Substitutions in an antibody Fv modelled against a putative heme iron utilization protein

The binder covered a largely helical surface of a putative heme iron utilization protein from Actinomycetota, where acidic and basic side chains lay among hydrophobic ones. The target sequence may represent one domain of that protein. All structures and outcomes below came from computation, so every effect on binding is a plausible prediction and none was measured.

Target sequence: MSNPFTADVIAAITKHMNHDHADDTLLICRGVGGRPTATAARMLTFDGDGGDYAVTVDGTEEEIRIPWERPLRERPEVRPEIVRLYRESAAALHARA

Starting Fv: VH: EVQLLESGGGLVQPGGSLRLSCAASGFIFSLFSMSWVRQAPGKGLEWVSAISSVNGKTYYADSVKGRFTISRDNSKNTLYLQMNSLRAEDTAVYYCAKLHFALDYWGQGTLVTVSS VL: DIQMTQSPSSLSASVGDRVTITCRASQSIDSLLNWYQQKPGKAPKLLIYAASLLESGVPSRFSGSGSGTDFTLTISSLQPEDFATYYCQQSYNFGKLTFGQGTKVEIK

This is the structural model for those sequences.
Amino acid sequence: MSNPFTADVIAAITKHMNHDHADDTLLICRGVGGRPTATAARMLTFDGDGGDYAVTVDGTEEEIRIPWERPLRERPEVRPEIVRLYRESAAALHARA
Amino acid sequence: EVQLLESGGGLVQPGGSLRLSCAASGFIFSLFSMSWVRQAPGKGLEWVSAISSVNGKTYYADSVKGRFTISRDNSKNTLYLQMNSLRAEDTAVYYCAKLHFALDYWGQGTLVTVSS
Amino acid sequence: DIQMTQSPSSLSASVGDRVTITCRASQSIDSLLNWYQQKPGKAPKLLIYAASLLESGVPSRFSGSGSGTDFTLTISSLQPEDFATYYCQQSYNFGKLTFGQGTKVEIK
Repeated sequence: MSNPFTADVIAAITKHMNHDHADDTLLICRGVGGRPTATAARMLTFDGDGGDYAVTVDGTEEEIRIPWERPLRERPEVRPEIVRLYRESAAALHARA
Repeated sequence: EVQLLESGGGLVQPGGSLRLSCAASGFIFSLFSMSWVRQAPGKGLEWVSAISSVNGKTYYADSVKGRFTISRDNSKNTLYLQMNSLRAEDTAVYYCAKLHFALDYWGQGTLVTVSS
Repeated sequence: DIQMTQSPSSLSASVGDRVTITCRASQSIDSLLNWYQQKPGKAPKLLIYAASLLESGVPSRFSGSGSGTDFTLTISSLQPEDFATYYCQQSYNFGKLTFGQGTKVEIK
């Protein structure tokens, strides 16, 4: 299946998430991404089925994949789904405490 | 339930200083960025400042930069706003808000009046 | 800085009316737009986040739409308790959040 998003859309969203929303990206990887002790994260890329992230745990970087709740096809769908993952991650981390 | 309770408002002369506090409960304070938003009497909402949950980085509206300092103490579940060199135009109700992508919970506000 | 312009600045409507409030950003903010309701003497309350997602506990008569620069808040059937001022706010620039000027909704 081809990626429905162009390279320009992927670059714009990932760059903005990493520059202006790094805290949100880290929380997503800690929660839904299952890396509660992560100290850094960045969004590498995404497609219609999910996003790929680089996550730093105990000084070591690993790549993880976090699926979307449903397949996405268009740019306006991406940010709301990222926000949904953020909120789900906050709830998951709250439950661990 | 999420609760945010601001305190420290009051009457102060121009050029004076005031420190606002916001006591938080009902959520894991250290997980969330926090923000101050103000509203002058009869006016709209104006974002003032935010502080990151991850690295403590601080952000300020141009109207307060260099005069106001946001800080937090995660061990006390408390957000602070140090306001120096106060001006009449800083007169407002100051709200503490939880930054969960959007400002999802707000305190009831504390009034700061800057007047001779 | 990203300027947010709301329209109209005020309106009057009857109970049961459909009400539409618009918000325009000075540059694209994708879907990173939030809506708040504020009643006199009260703190603002989050209604909608990320342009179209309804905050928990908010009545389904509230809906949001738009992306890029143009956004709309709709109240499908205005109720007496919806008398309030409504604000849009962008979260695209985390370091400089900005609000619209507000739209006051009055019930006849």

Residues are numbered sequentially along each chain, not by an antibody numbering scheme. The prefixes H: and L: mark the binder's heavy and light chains, and residues without a prefix belong to the target. Each variant was built on, and compared with, the best design so far, called the current lead.

In the starting model, CDR-H3 lay against Val83, Tyr86 and Arg87, while CDR-H1 reached Ala90 through Ala97 and CDR-H2 met Asp23 and Leu26. The light chain covered the stretch from Arg75 to Arg87, and its CDR-L3 backbone formed hydrogen bonds with His16 and His21.

Variant 1. H:H100R with H:F101G ranked far worse than the starting design. In CDR-H3, H:His100 had rested against Tyr86 and Arg87, and H:Phe101 against Val83 and Tyr86. The variant could not be placed reliably on the target, so its new contacts were unknown. Glycine removed an aromatic side chain and probably loosened the loop, while arginine added length and positive charge. Either change could have been responsible.

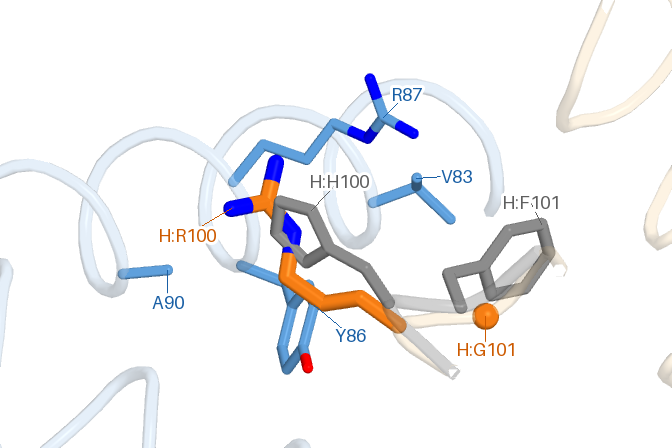
H:H100R and H:F101G laid onto the earlier design's pose near Val83, Tyr86, Arg87 and Ala90, with old side chains in gray, new ones in orange and target residues in blue. The close-ups each come from a single predicted structure, whose polar contacts are dashed; the text counts only contacts that most of the models share.

Variant 2. The light-chain pair L:D30L and L:Y92N also ranked far worse. L:Asp30 in CDR-L1 had formed salt bridges with Arg75 and Arg79, and L:Tyr92 in CDR-L3 had lain against His16 while hydrogen bonding to it through the backbone. No dependable complex was predicted. Leucine cannot balance the charge of the arginines, and asparagine offers less packing surface than tyrosine, so both substitutions plausibly carried a cost.

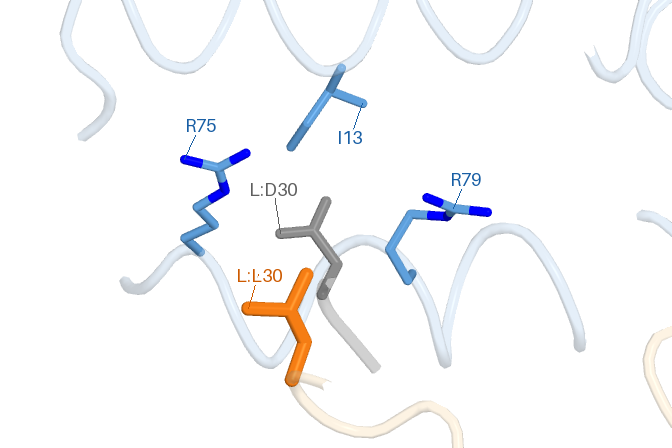
L:D30L shown with Ile13, Arg75 and Arg79.

Variant 3. Combining L:L32H and L:A50M gave a design that ranked far worse. L:Leu32 in CDR-L1 had been in contact with Arg79, and L:Ala50 in CDR-L2 had fitted against Pro80 and Val83. The binding geometry of the variant was uncertain. A polar ring may have suited the first site poorly, or methionine may have been too long for the second.

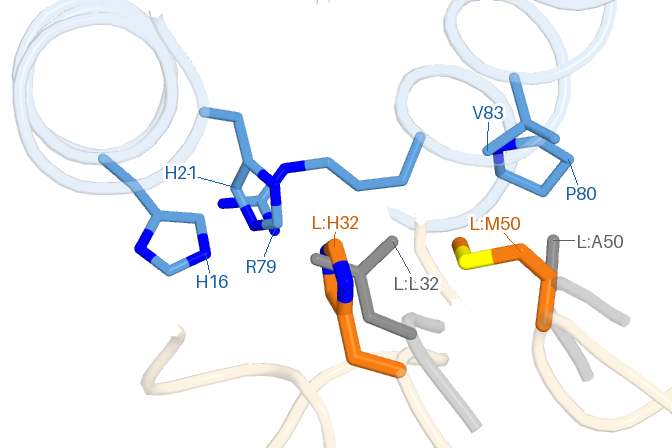
L:L32H and L:A50M shown with His16, His21, Arg79, Pro80 and Val83.

Variant 4. With H:S52L and L:D30S, the design ranked far worse. H:Ser52 in CDR-H2 had donated a hydrogen bond to Asp23, which a leucine side chain cannot do. Serine at L:30 remained polar but lacked the charge that had paired with Arg75 and Arg79. The model settled on no trustworthy arrangement, and the two losses could not be weighed separately.

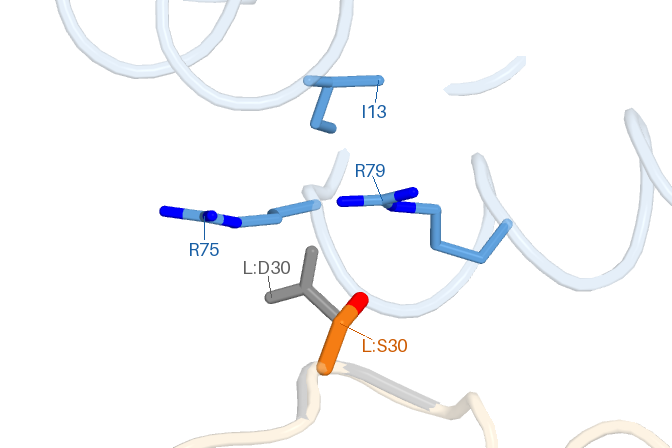
L:D30S laid onto the earlier design's pose beside Ile13, Arg75 and Arg79.

Variant 5. H:F32Y together with L:D30W ranked far worse. H:Phe32 in CDR-H1 had leaned on Ala90, and tyrosine added a hydroxyl to that nonpolar contact. At L:30, a bulky neutral ring replaced the carboxylate facing the arginines. The latter was the more drastic chemical change, but without a credible model of the complex it could not be singled out.

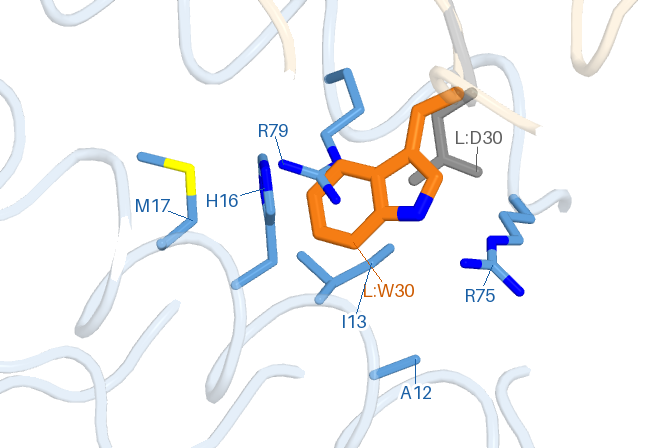
L:D30W laid onto the earlier design's pose among Ala12, Ile13, His16, Met17, Arg75 and Arg79.

Variant 6. The pairing of H:L99R with L:D30L ranked far worse, leaving the starting design as the current lead. H:Leu99 in CDR-H3 had only grazed Tyr86, whereas L:Asp30 had held salt bridges, and the variant's position on the target was unresolved. Every replacement of L:Asp30 so far had ranked far worse, which suggested that its charge mattered, although each had come with a second substitution.

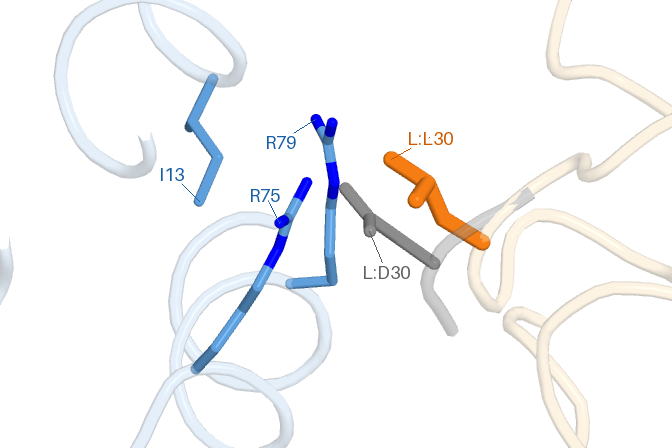
L:D30L shown beside Ile13, Arg75 and Arg79.

Variant 7. The single substitution H:A102M ranked far better and became the current lead. H:Ala102 in CDR-H3 had made no consistent contact with the target, whereas methionine reached Tyr86 and Arg87. Its long, flexible side chain probably filled unused space against the tyrosine ring and the aliphatic part of the arginine. Neighboring contacts also differed in this model: H:His100 now hydrogen bonded to Asp24, and H:Phe101 touched a wider patch, suggesting that the whole loop was seated differently.

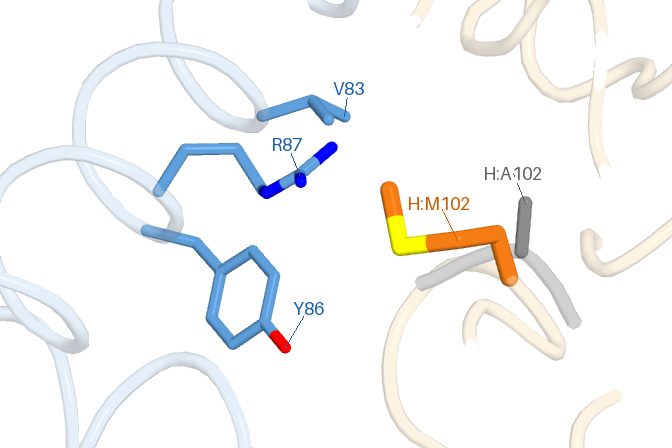
H:A102M shown with Val83, Tyr86 and Arg87.

Variant 8. H:F101A with L:S31A ranked worse than the new lead. H:Phe101 had nestled among Met17, His21, Asp24, Ile82, Val83 and Tyr86, but alanine retained only Val83. In CDR-L1, L:Ala31 kept the contact with Pro80 while losing the serine's hydrogen bond to the Pro76 backbone. Elsewhere, H:Leu31 gained contact with Arg30, and L:Phe94 lost its packing against Asp20. Emptying the phenylalanine's pocket was the likelier cause, though it was not tested alone.

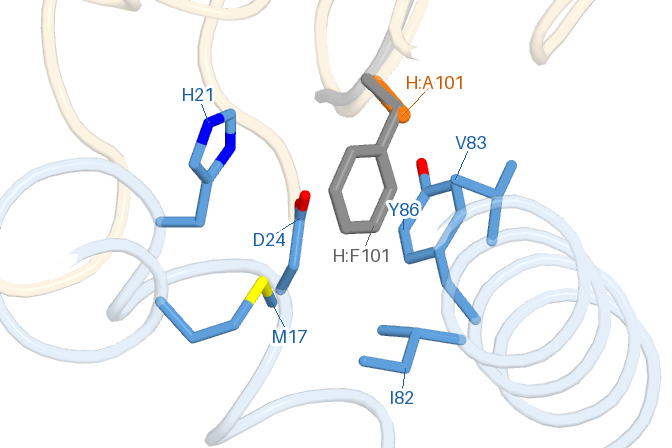
H:F101A shown with Met17, His21, Asp24, Ile82, Val83 and Tyr86.

Variant 9. On its own, H:H100R ranked far worse. Histidine had contacted Asp23, Asp24 and Tyr86, with a hydrogen bond to Asp24. Arginine touched the same residues and formed salt bridges with both aspartates, an apparent gain. However, H:Ser33 and the H:Ser53 backbone lost their hydrogen bonds to Asp23, and L:Phe94 no longer lay against Asp20. The longer side chain seemed to have won its ion pairs by disrupting the surrounding network.

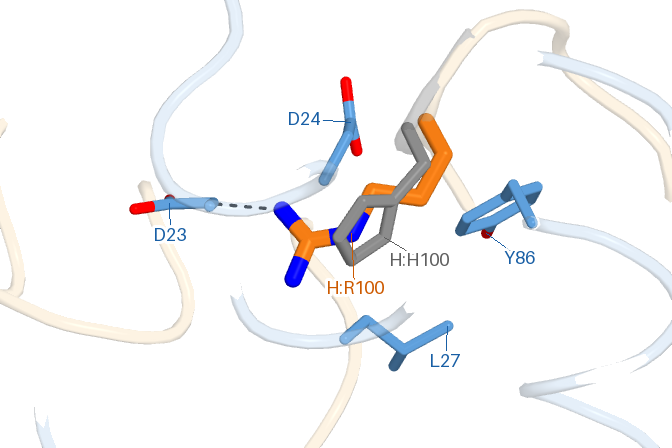
H:H100R shown with Asp23, Asp24, Leu27 and Tyr86.

Variant 10. H:I28L ranked about the same as the current lead and was not carried forward. Both isoleucine and leucine at this CDR-H1 position touched Ala97, the target's last residue. This peripheral contact appeared indifferent to the branching of the side chain.

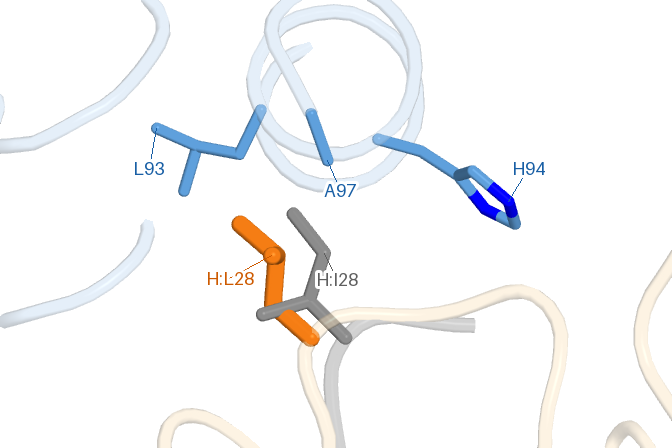
H:I28L shown with Leu93, His94 and Ala97.

Variant 11. A design carrying H:S53R and L:L32Y ranked far worse. H:Ser53 in CDR-H2 had bonded to Asp23 through its backbone, and L:Leu32 had rested against Arg79. Both replacements were larger, and the prediction yielded no reliable binding mode. Crowding was a possible explanation. As in variant 3, a ring at L:32 accompanied the decline without being isolated as its cause.

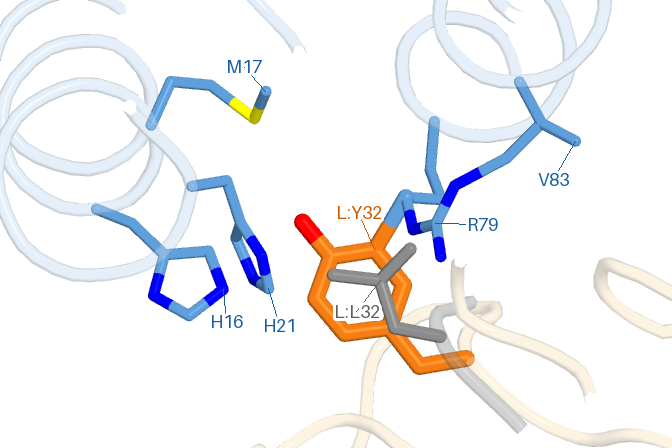
L:L32Y shown with His16, Met17, His21, Arg79 and Val83.

Variant 12. L:D30Q, made alone, ranked worse. Glutamine still lay against Arg79 and hydrogen bonded to it, but the salt bridges to Arg75 and Arg79 were gone, as was the bond from L:Ser31 to the Pro76 backbone. New contacts from H:Phe27 and H:Phe32 to His94 did not compensate. Together with the earlier leucine, serine and tryptophan variants, this pointed to a preference for negative charge at L:30.

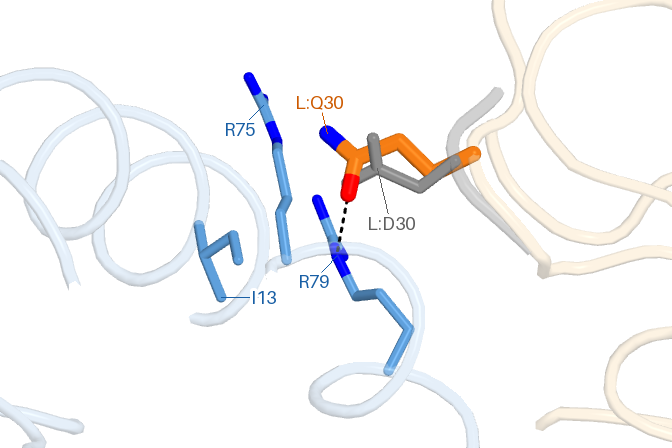
L:D30Q shown with Ile13, Arg75 and Arg79.

Variant 13. H:I28T with L:N93K ranked better, and both were carried forward in the current lead. Threonine only brushed Ala97, where isoleucine had packed, and lysine in CDR-L3 was as marginally in touch with Asp20 as asparagine had been. These contacts did not explain the gain. A positive charge near Asp20 or a more polar residue at the interface rim might have helped.

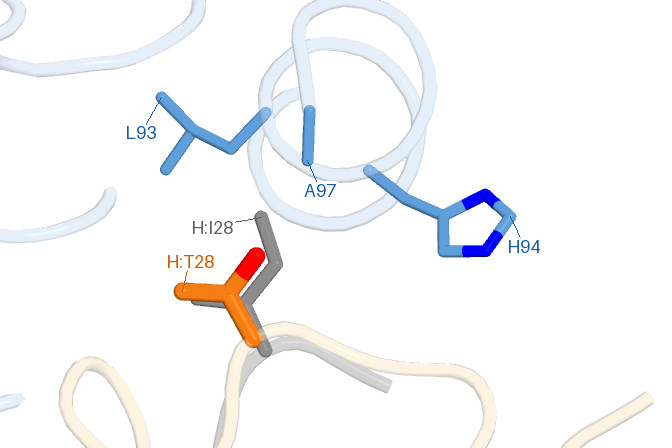
H:I28T shown with Leu93, His94 and Ala97.

Variant 14. H:H100N ranked level with the current lead, so histidine was retained. Asparagine preserved the hydrogen bond to Asp24 and the contacts with Asp24, Leu27 and Tyr86, giving up only the one with Asp23. Nearby, H:Met102 regained contact with Tyr86, which had lapsed in the current lead. Set beside the arginine result, this suggested that a compact hydrogen-bonding side chain sufficed here and that a ring was dispensable.

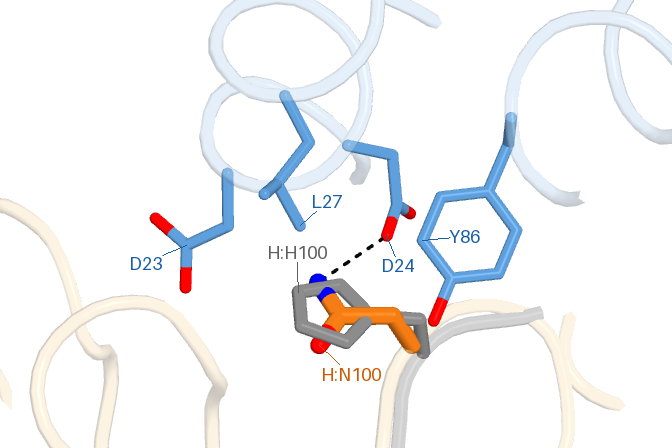
H:H100N shown with Asp23, Asp24, Leu27 and Tyr86.

Variant 15. Placing isoleucine at both positions, H:H100I and H:F101I, produced a design that ranked far worse. H:Ile100 touched Leu27 and Tyr86 but lost contact with Asp23 and Asp24, including the hydrogen bond. H:Ile101 kept Asp24, Val83 and Tyr86 but no longer reached Met17, His21 or Ile82. Hydrophobicity alone apparently could not replace a polar partner at one position and a broad ring at the other, although their separate costs were unknown.

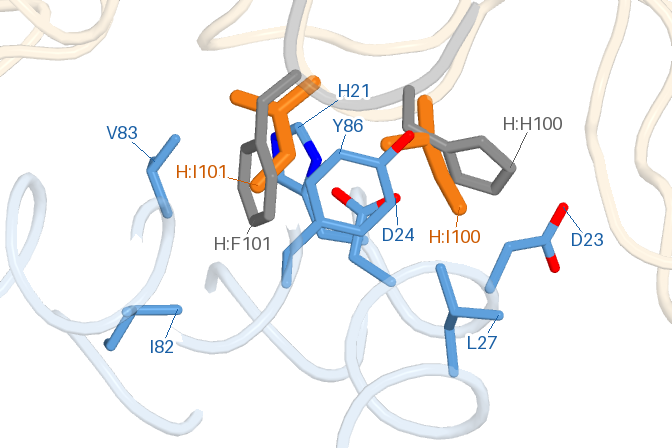
H:H100I and H:F101I shown with His21, Asp23, Asp24, Leu27, Ile82, Val83 and Tyr86.

Variant 16. H:S33N combined with L:Y92W ranked better and took over as the current lead. In CDR-H1, asparagine kept the serine's hydrogen bond to Asp23 and added packing against it. Tryptophan preserved the backbone hydrogen bonds to His16 and His21 and the packing against His16, while extending to Arg79. H:Met102 contacted Tyr86 and L:Lys93 settled against Asp20, whereas L:Phe94 exchanged its earlier contacts with Asp20 for a hydrogen bond between the two backbones. Both substitutions added contact while keeping their existing bonds, a plausible reason for their joint benefit.

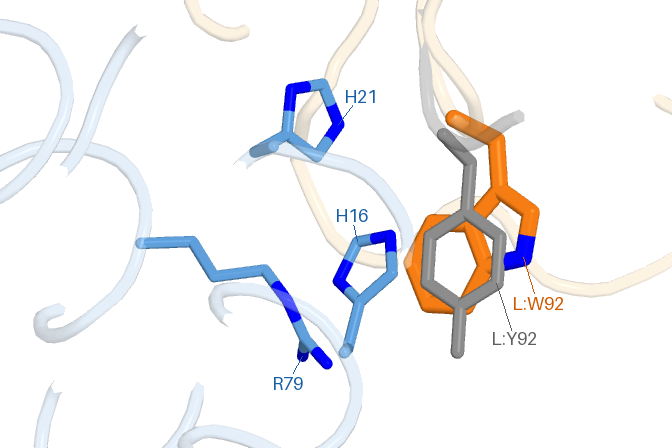
L:Y92W shown with His16, His21 and Arg79.

Variant 17. H:S52Y with H:Y105F ranked far worse. H:Tyr52 lay against Asp23 without the serine's hydrogen bond, and H:Asn33 lost its bond to Asp23 as well. The contacts of H:Val54 with Leu26 and L:Lys93 with Asp20 also disappeared. A new H:Ser53 backbone bond to Asp23 and contacts of H:Phe27 with His94 and H:Leu31 with Leu93 did not offset these losses. Because H:105 in CDR-H3 only skimmed His94 with either side chain, bulk at H:52 was the more probable cause, consistent with leucine in variant 4.

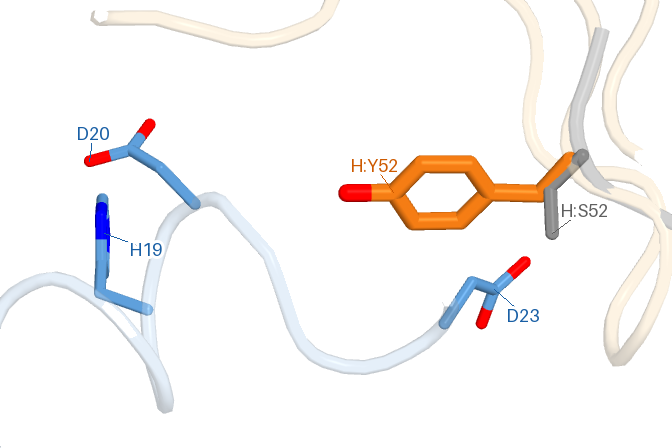
H:S52Y shown with His19, Asp20 and Asp23.

The best design overall was variant 16, which carried H:I28T, H:S33N, H:A102M, L:Y92W and L:N93K. It ranked far better than the starting design, and its interface was predicted with confidence.

Final Fv: VH: EVQLLESGGGLVQPGGSLRLSCAASGFTFSLFNMSWVRQAPGKGLEWVSAISSVNGKTYYADSVKGRFTISRDNSKNTLYLQMNSLRAEDTAVYYCAKLHFMLDYWGQGTLVTVSS VL: DIQMTQSPSSLSASVGDRVTITCRASQSIDSLLNWYQQKPGKAPKLLIYAASLLESGVPSRFSGSGSGTDFTLTISSLQPEDFATYYCQQSWKFGKLTFGQGTKVEIK

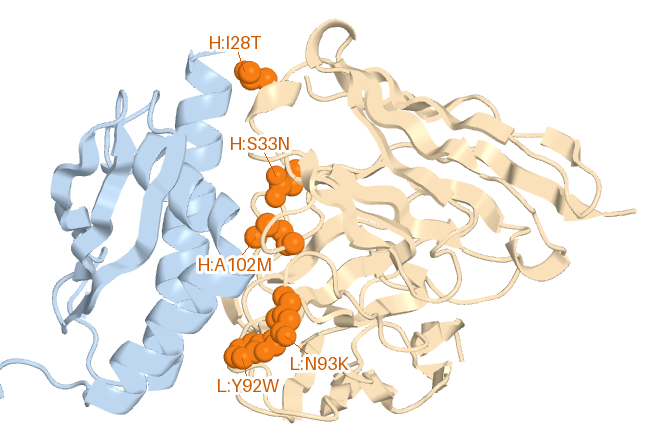
The final complex, with the target in pale blue, the binder in pale orange and the side chains that differ from the start as orange spheres.

For this target, the predictions favored a CDR-H3 with a compact hydrogen-bonding residue, histidine or asparagine, at H:100 facing Asp24, and phenylalanine at H:101 in the pocket lined by Met17, His21, Ile82, Val83 and Tyr86. Methionine at H:102, reaching Tyr86 and Arg87, gave the clearest single gain. Around Asp23, they favored small polar donors, with serine at H:52 and asparagine at H:33. In the light chain, they favored aspartate at L:30 opposite Arg75 and Arg79, and a large aromatic residue at L:92 between His16 and Arg79. Support for H:Asn33 and L:Trp92 came only from their combination, as it did for H:Thr28 and L:Lys93.

The predictions disfavored neutralizing L:30 and placing arginine at H:100, even though arginine formed salt bridges. On the weaker evidence of paired substitutions, they also argued against a nonpolar residue at H:100, a smaller side chain at H:101, rings at L:32, and extra bulk at H:52, H:53 or L:50.